Q: The target is a PqqD family protein from Bacillaceae: MTAFYKQAPDCETVEIDGEWMILHSGQFTITKLNETGGFCWSLLKDAHTLDELILSYQTEFKNTNLETKNELQCFLKELEKCGLIEHAV

The starting design is a nanobody: DVQLVESGGGLVQPGGSLRLSCAASGFVFRIKAMGWFRQAPGKEREFIGAIFLIFDMHWYAYSEKGRFTISRDNSKNTLYLQMNSLRPEDTAVYYCAASGGGGSPDLLGQYWGQGTLVTVSS

The two are predicted to dock like this:
Amino acid sequence: MTAFYKQAPDCETVEIDGEWMILHSGQFTITKLNETGGFCWSLLKDAHTLDELILSYQTEFKNTNLETKNELQCFLKELEKCGLIEHAV
Amino acid sequence: DVQLVESGGGLVQPGGSLRLSCAASGFVFRIKAMGWFRQAPGKEREFIGAIFLIFDMHWYAYSEKGRFTISRDNSKNTLYLQMNSLRPEDTAVYYCAASGGGGSPDLLGQYWGQGTLVTVSS
């Protein structure tokens, strides 16, 4: 079963001078991301699989390093554990 | 293994500022997240915030908004907590925590420092 990821409800995104911030009104938390994390986060306004995110990242940053695939997977897992994204079937 | 040592605690007047440090040593390559908790006498330990090393993700509890900032010096494996506009309610033992996995409060406590006492009093 292919997992899809999408931003959780009640998240509001603010980008200022290359700094990305996520305000989660339900949890009362603030998350800050660098440019790379912000790019991946912005794609998740729509549901995507890990493979789709990897392809988009590789295209945007022209980076096919295998370590990046593992880093993206870890990043998604952390966003999920922080309640910032959710996934479904 | 991984050892965490906090420093920078002490006595400070209300409205003052203090910067805490947490130096990581040993098998530091295992660390994926570092963060700060605090515990006032008679209270449960409270999460302040954390940094995930992947994509430099910072995560804060909203109640500390604007007064506390977490940062890290990658070259020294040192986590910082900058505390401004301190209040007597901020009196607590402050703990550094780290994890080889995630930085959520439930996962962050794989490694703990000994704590450093911050007292805010006139």
């Amino acid at each position: 079963m292919t997992a899809f990821y999408k931003q959780a409800p009640d998240c509001e995104t603010v980008e200022i001078d290359g700094e990305w911030m996520i305000l989660h009104s339900g949890q009362f938390t603030i998350t800050k991301l660098n440019e790379t994390g912000g790019f991946c986060w912005s794609l998740l306004k729509d549901a995507h699989t890990l493979d789709e995110l990897i392809l988009s990242y590789q295209t945007e940053f022209k980076n096919t390093n295998l370590e990046t695939k593992n880093e993206l997977q870890c990043f998604l897992k952390e966003l999920e554990k922080c309640g910032l994204i959710e996934h479904a079937v | 293994d991984v050892q965490l040592v906090e420093s920078g605690g002490g006595l400070v007047q209300p409205g003052g500022s203090l910067r805490l440090s947490c130096a990581a040593s040993g098998f530091v390559f295992r660390i994926k997240a570092m963060g700060w908790f605090r515990q006032a006498p008679g209270k449960e330990r409270e999460f302040i915030g954390a940094i995930f090393l992947i994509f430099d993700m910072h995560w804060y509890a909203y109640s500390e908004k604007g007064r506390f900032t977490i940062s890290r010096d990658n070259s020294k494996n040192t986590l910082y907590l900058q505390m401004n506009s301190l209040r007597p309610e901020d009196t607590a033992v402050y703990y550094c925590a780290a994890s080889g996995g995630g930085g959520s409060p439930d996962l962050l406590g794989q490694y703990w420092g000994q704590g450093t006492l911050v007292t805010v009093s006139s």

How does it sit on the target?

A: All structures and outcomes here are computed predictions, not measurements. Numbering is sequential along each chain, not by an antibody scheme. In the binder's CDR2, Phe52, Ile54, Phe55 and Met57 meet the target helix spanning Glu71 to Cys82. Binder His58, Tyr60 and Tyr62 pair backbones with a target strand, and CDR3 reaches target Glu78 and Lys81.

Q: Is M57R a favourable mutation for binding?

A: No, it is predicted to be strongly unfavourable. Met57 nestles among target Thr31, Leu33, Leu79 and Cys82, whereas the arginine mutant has no reliable pose. This largely nonpolar patch probably cannot accommodate a charge.

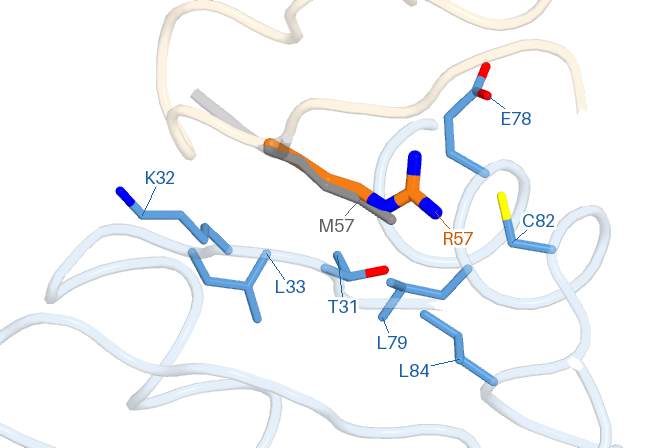
M57R, with the old side chain gray, the new one orange and target residues blue, including Thr31, Leu33, Leu79 and Cys82. Throughout, dashed lines are the polar contacts of just the one model drawn; the text counts only contacts that most of the models share.

Q: Would H58I tighten or loosen the grip?

A: Tighten it, by prediction, so this becomes the working design. Either residue makes a backbone hydrogen bond with target Lys32, and binder Met57 now also meets target Phe75. Isoleucine's preference for strands may steady the pairing.

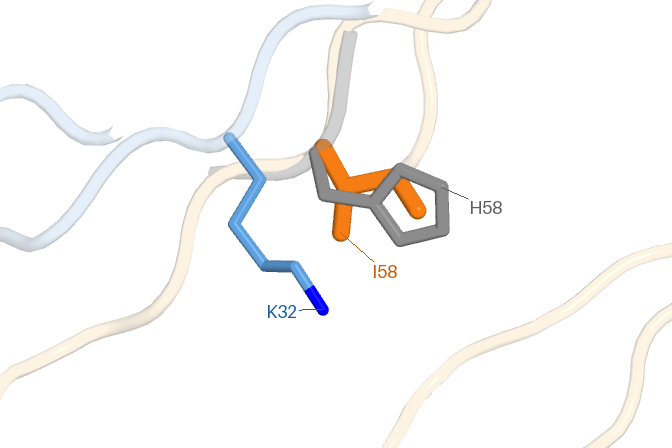
H58I beside target Lys32.

Q: Is G100T harmful or helpful to the complex?

A: Neither; it is modelled as roughly neutral and is not kept. Neither glycine nor threonine at this CDR3 position holds a contact with the target.

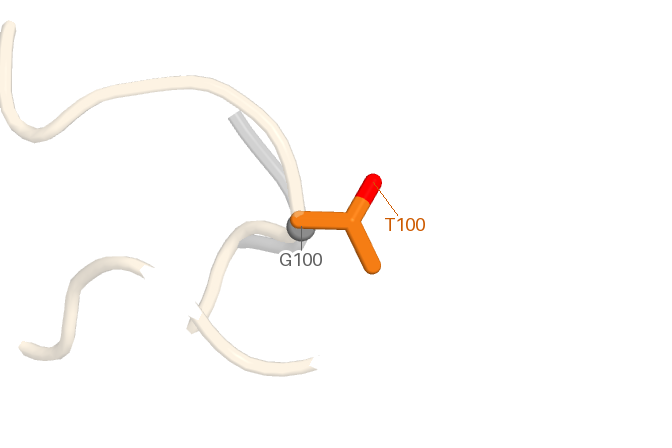
G100T, with no target residue close enough to draw.

Q: Say F29S goes into the binder. Gain, loss or no real change?

A: No real change is expected, so Phe29 stays. This CDR1 position makes no lasting target contact, whether aromatic or small and polar.

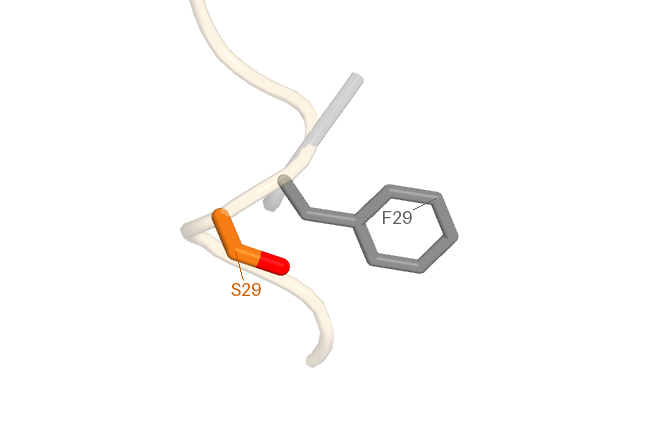
F29S, with no target residue nearby.

Q: Does the G109F mutant outperform the working design?

A: No, it is predicted to underperform. Neither residue engages the target, but binder Phe52 and Ile54 lose target Cys74, and binder Leu107 loses target Lys81, although Ile54 gains target Phe75. The added bulk in CDR3 may shift neighbouring loops.

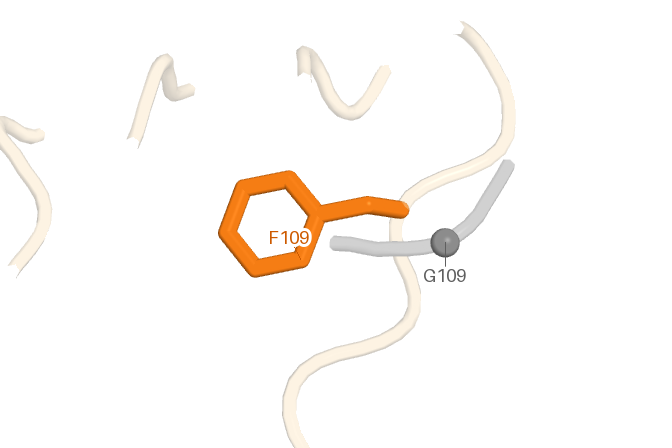
G109F, with no target residue in view.

Q: Are F52L and F55Y together favourable?

A: No, the pair is computed to be unfavourable. Leu52 keeps target Glu78 but loses Cys74, which binder Ile54 also loses. Tyr55 adds a backbone hydrogen bond with target Asn34 but gives up Glu71. Reduced packing along the helix may be the cost, though this mutant cannot separate the two mutations.

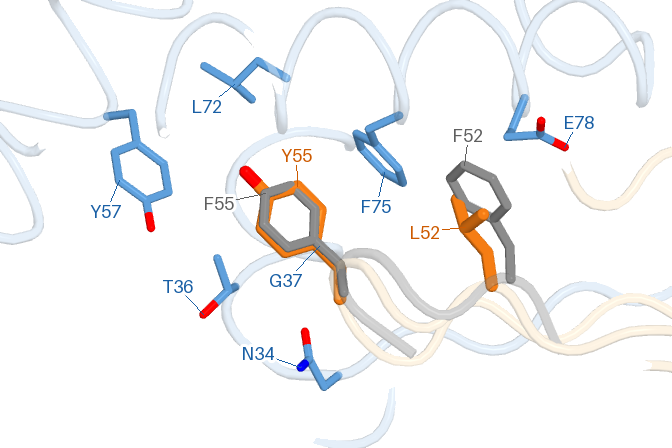
F52L and F55Y with target residues including Asn34, Leu72, Phe75 and Glu78.

Q: Would G102R tighten or loosen the hold?

A: Loosen it, in the model. Gly102 grazes target Glu78, while arginine only brushes Asn70 and Cys74. Binder Phe52 and Ile54 trade target Cys74 for Cys82 and Phe75 respectively, and binder Gly103 loses its hydrogen bond to Glu78. Arginine seems to rearrange the interface while adding little itself.

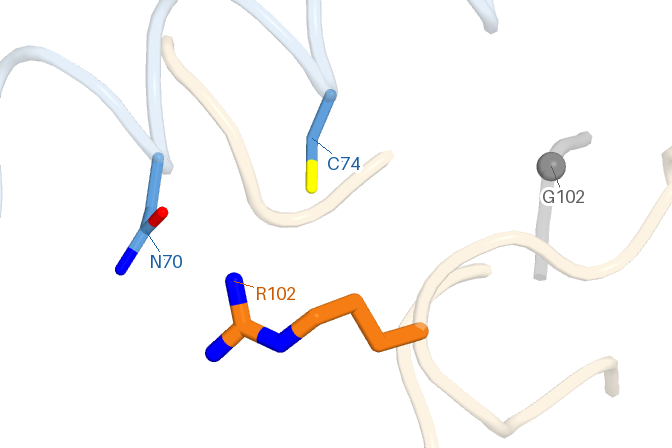
G102R near target Asn70 and Cys74, with the old binder laid onto the new pose.

Q: Is L53K with G102D harmful or helpful?

A: Helpful, by prediction, and both join the working design. Lys53 lightly touches target Glu78, where leucine had no stable contact, and position 102 no longer reaches it. Binder Ile54 gains target Phe75 and Glu78, Phe52 moves from target Cys74 to Cys82, and Gly103 loses its hydrogen bond. Lysine may complement the acidic Glu78, but neither mutation can be credited alone.

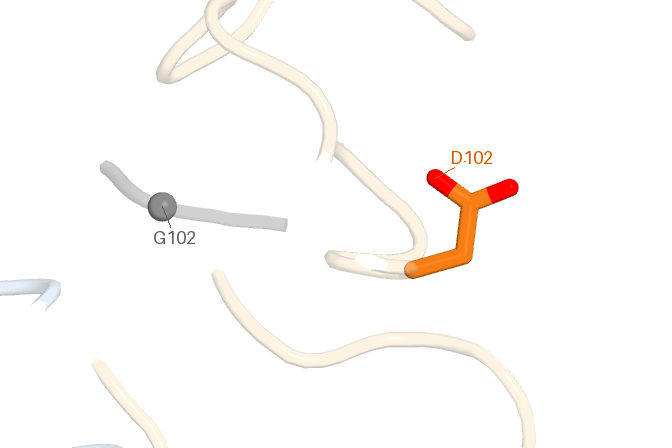
G102D, with the old binder laid onto the new pose and no target residue nearby.

Q: Suppose P105Q and L107W go in together. Gain, loss or no real change?

A: No real change is predicted, and neither is kept. Position 105 stays out of steady contact, and tryptophan rests against target Lys81 as leucine does, apparently gaining nothing from its size.

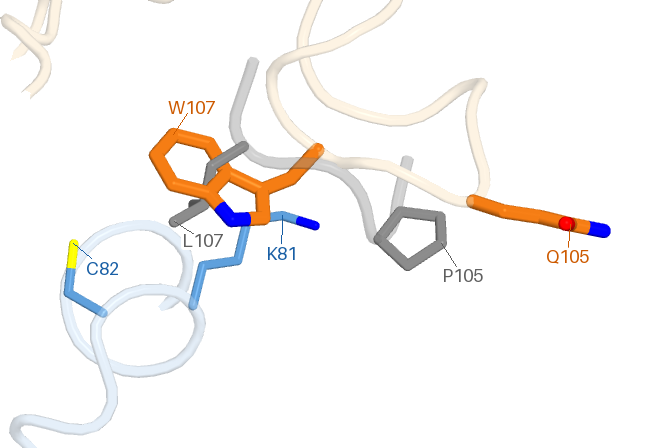
P105Q and L107W with target Lys81 and Cys82.

Q: On this background, does F29S outperform the working design?

A: No, they are expected to perform alike, so it is left out. Position 29 again holds no target contact. Binder Phe55 gains target Tyr57 and binder Ser104 hydrogen-bonds to target Lys81, without evident benefit.

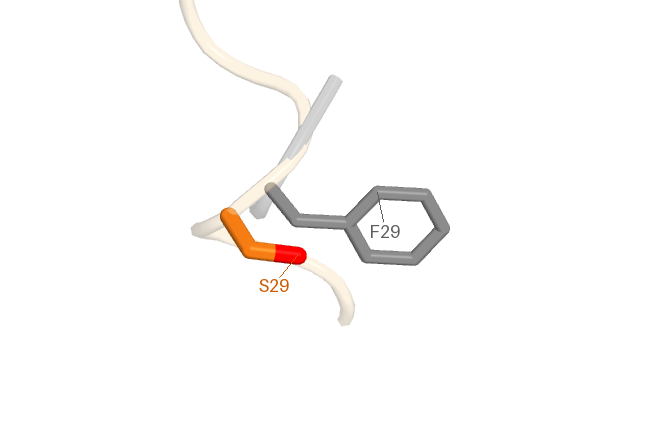
F29S, with no target residue close enough to show.

Q: And is G100T favourable here?

A: It is predicted to be neutral, so glycine stays. Threonine's hydroxyl and methyl groups again find no steady partner on the target.

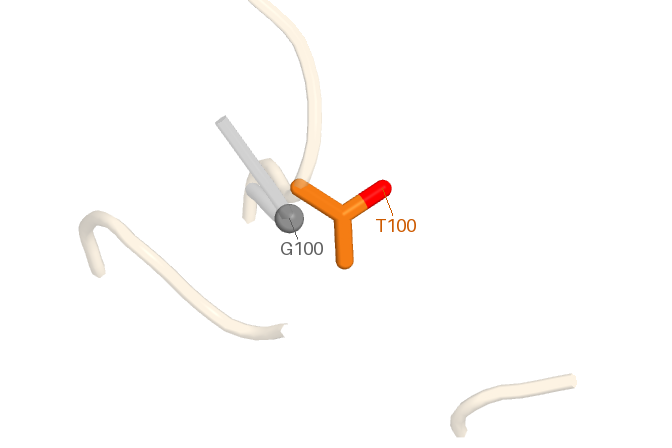
G100T, with no target residue in range.

Q: Would F55Q tighten or loosen the grip?

A: Loosen it greatly, by prediction. Phe55 lies against target Thr36, Gly37, Cys40, Leu72 and Phe75 while its backbone bonds to Asn34. With glutamine, no dependable pose emerges, probably because a polar amide cannot replace the ring in that pocket.

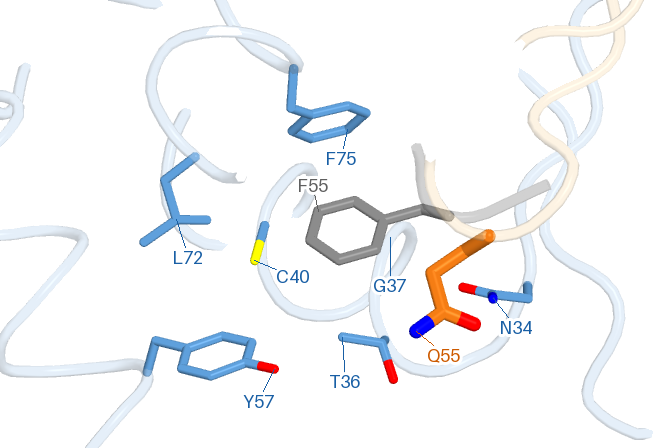
F55Q laid onto the earlier design's pose, among target residues including Asn34, Cys40, Leu72 and Phe75.

Q: Is I58V harmful or helpful?

A: Neither; it is computed as roughly neutral, and Ile58 remains. The backbone bond with target Lys32 persists. Both side chains are beta-branched, which fits the idea that this position supports strand shape.

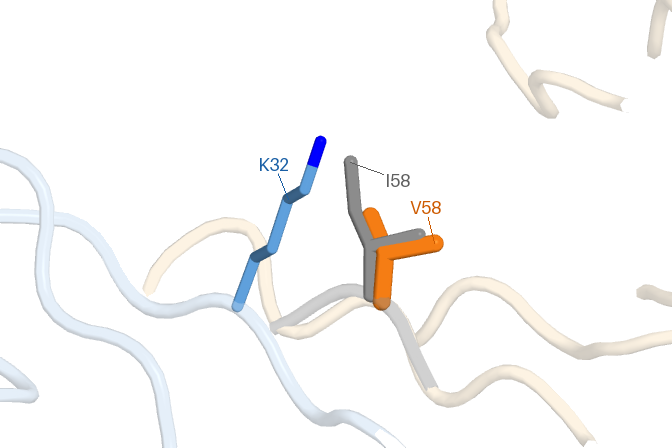
I58V beside target Lys32.

Q: Say G109F goes into the present working design. Gain, loss or no real change?

A: A predicted gain, and it is carried forward. Position 109 still has no steady target contact, but binder Lys53 and Ser104 gain backbone hydrogen bonds to target Glu78 and Lys81 respectively. The same mutation was unfavourable before L53K and G102D, so its effect looks indirect and dependent on the surrounding loops.

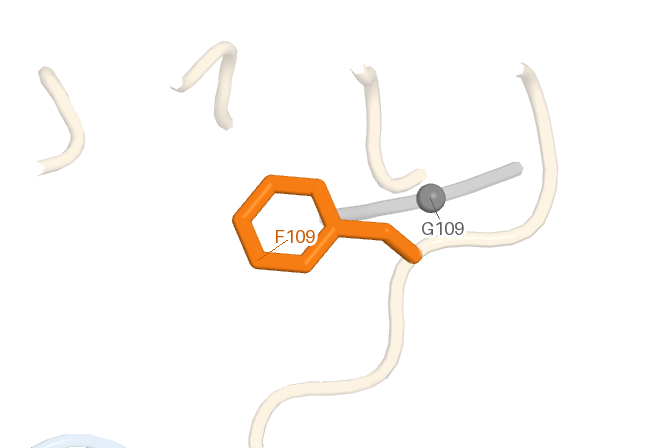
G109F, with no target residue near enough to draw.

Q: Is F52R a favourable change?

A: No, it is modelled as highly unfavourable. Phe52 leans on target Glu78 and Cys82, and the arginine mutant cannot be placed with confidence. Arginine could in principle pair with glutamate, but the ring's packing seems to matter more.

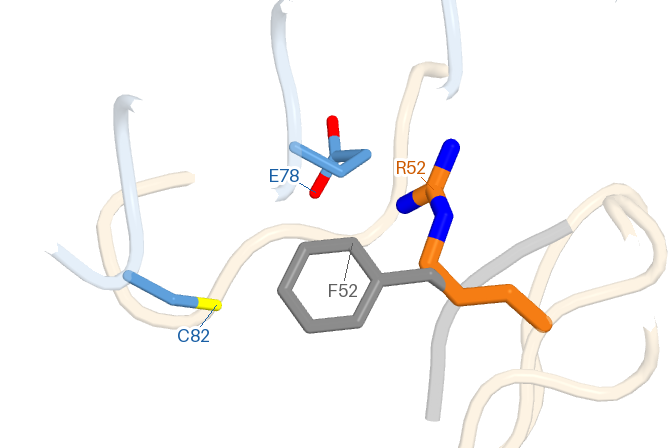
F52R with target Glu78 and Cys82.

Q: Would F55Y alone tighten or loosen the hold?

A: Loosen it, in the prediction. Tyrosine keeps target Asn34, Thr36, Gly37 and Phe75 but loses Cys40 and Leu72. Binder Lys53 and Ile54 also lose their hydrogen bonds to target Glu78, and Ile54 loses target Cys74. The extra hydroxyl may keep the ring from seating fully.

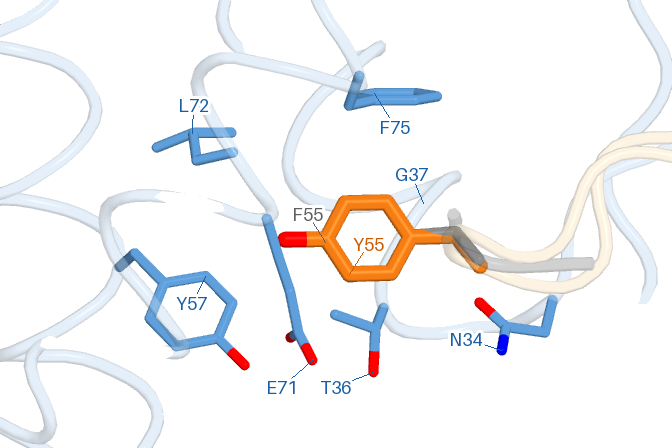
F55Y among target residues including Asn34, Thr36, Gly37, Leu72 and Phe75.

Q: Is F55N harmful or helpful to the complex?

A: Very harmful, by prediction. Phenylalanine's pocket contacts and backbone bond to target Asn34 give way to no trustworthy pose. Like glutamine, asparagine is probably too polar and too small for this site.

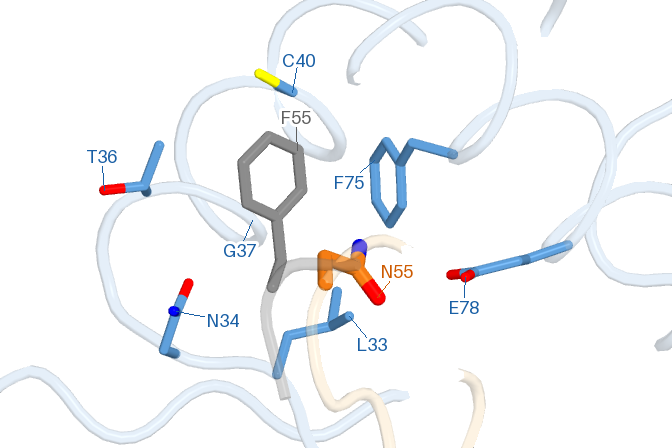
F55N laid onto the earlier design's pose, with target residues including Leu33, Asn34, Cys40 and Phe75.

Q: Which design ranks best overall?

A: The one carrying L53K, H58I, G102D and G109F: DVQLVESGGGLVQPGGSLRLSCAASGFVFRIKAMGWFRQAPGKEREFIGAIFKIFDMIWYAYSEKGRFTISRDNSKNTLYLQMNSLRPEDTAVYYCAASGGDGSPDLLFQYWGQGTLVTVSS

It is predicted to bind far better than the start, with moderate confidence in the modelled interface.

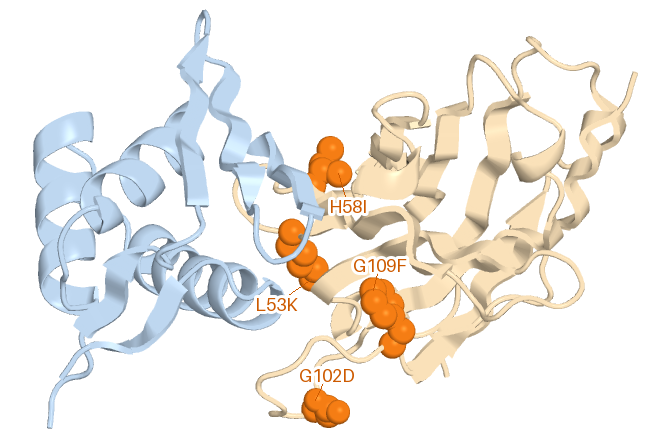
The whole final complex, target pale blue and binder pale orange, with side chains that differ from the start as orange spheres.

Q: What does this target want from a binder?

A: The predictions favour nonpolar CDR2 side chains beside a paired strand. Binder Phe55 fills the pocket by target Cys40, Leu72 and Phe75, Met57 covers target Leu33 and Leu79, and Phe52 and Ile54 line the helix. Binder positions 58, 60 and 62 pair backbones with target Lys32, Ile30 and Phe28, with isoleucine or valine suiting 58.

Around that core, the predictions favour Lys53 together with Asp102, and Phe109 once that pair is present. They disfavour arginine at 52, 57 or 102, and polar amides or even tyrosine at 55.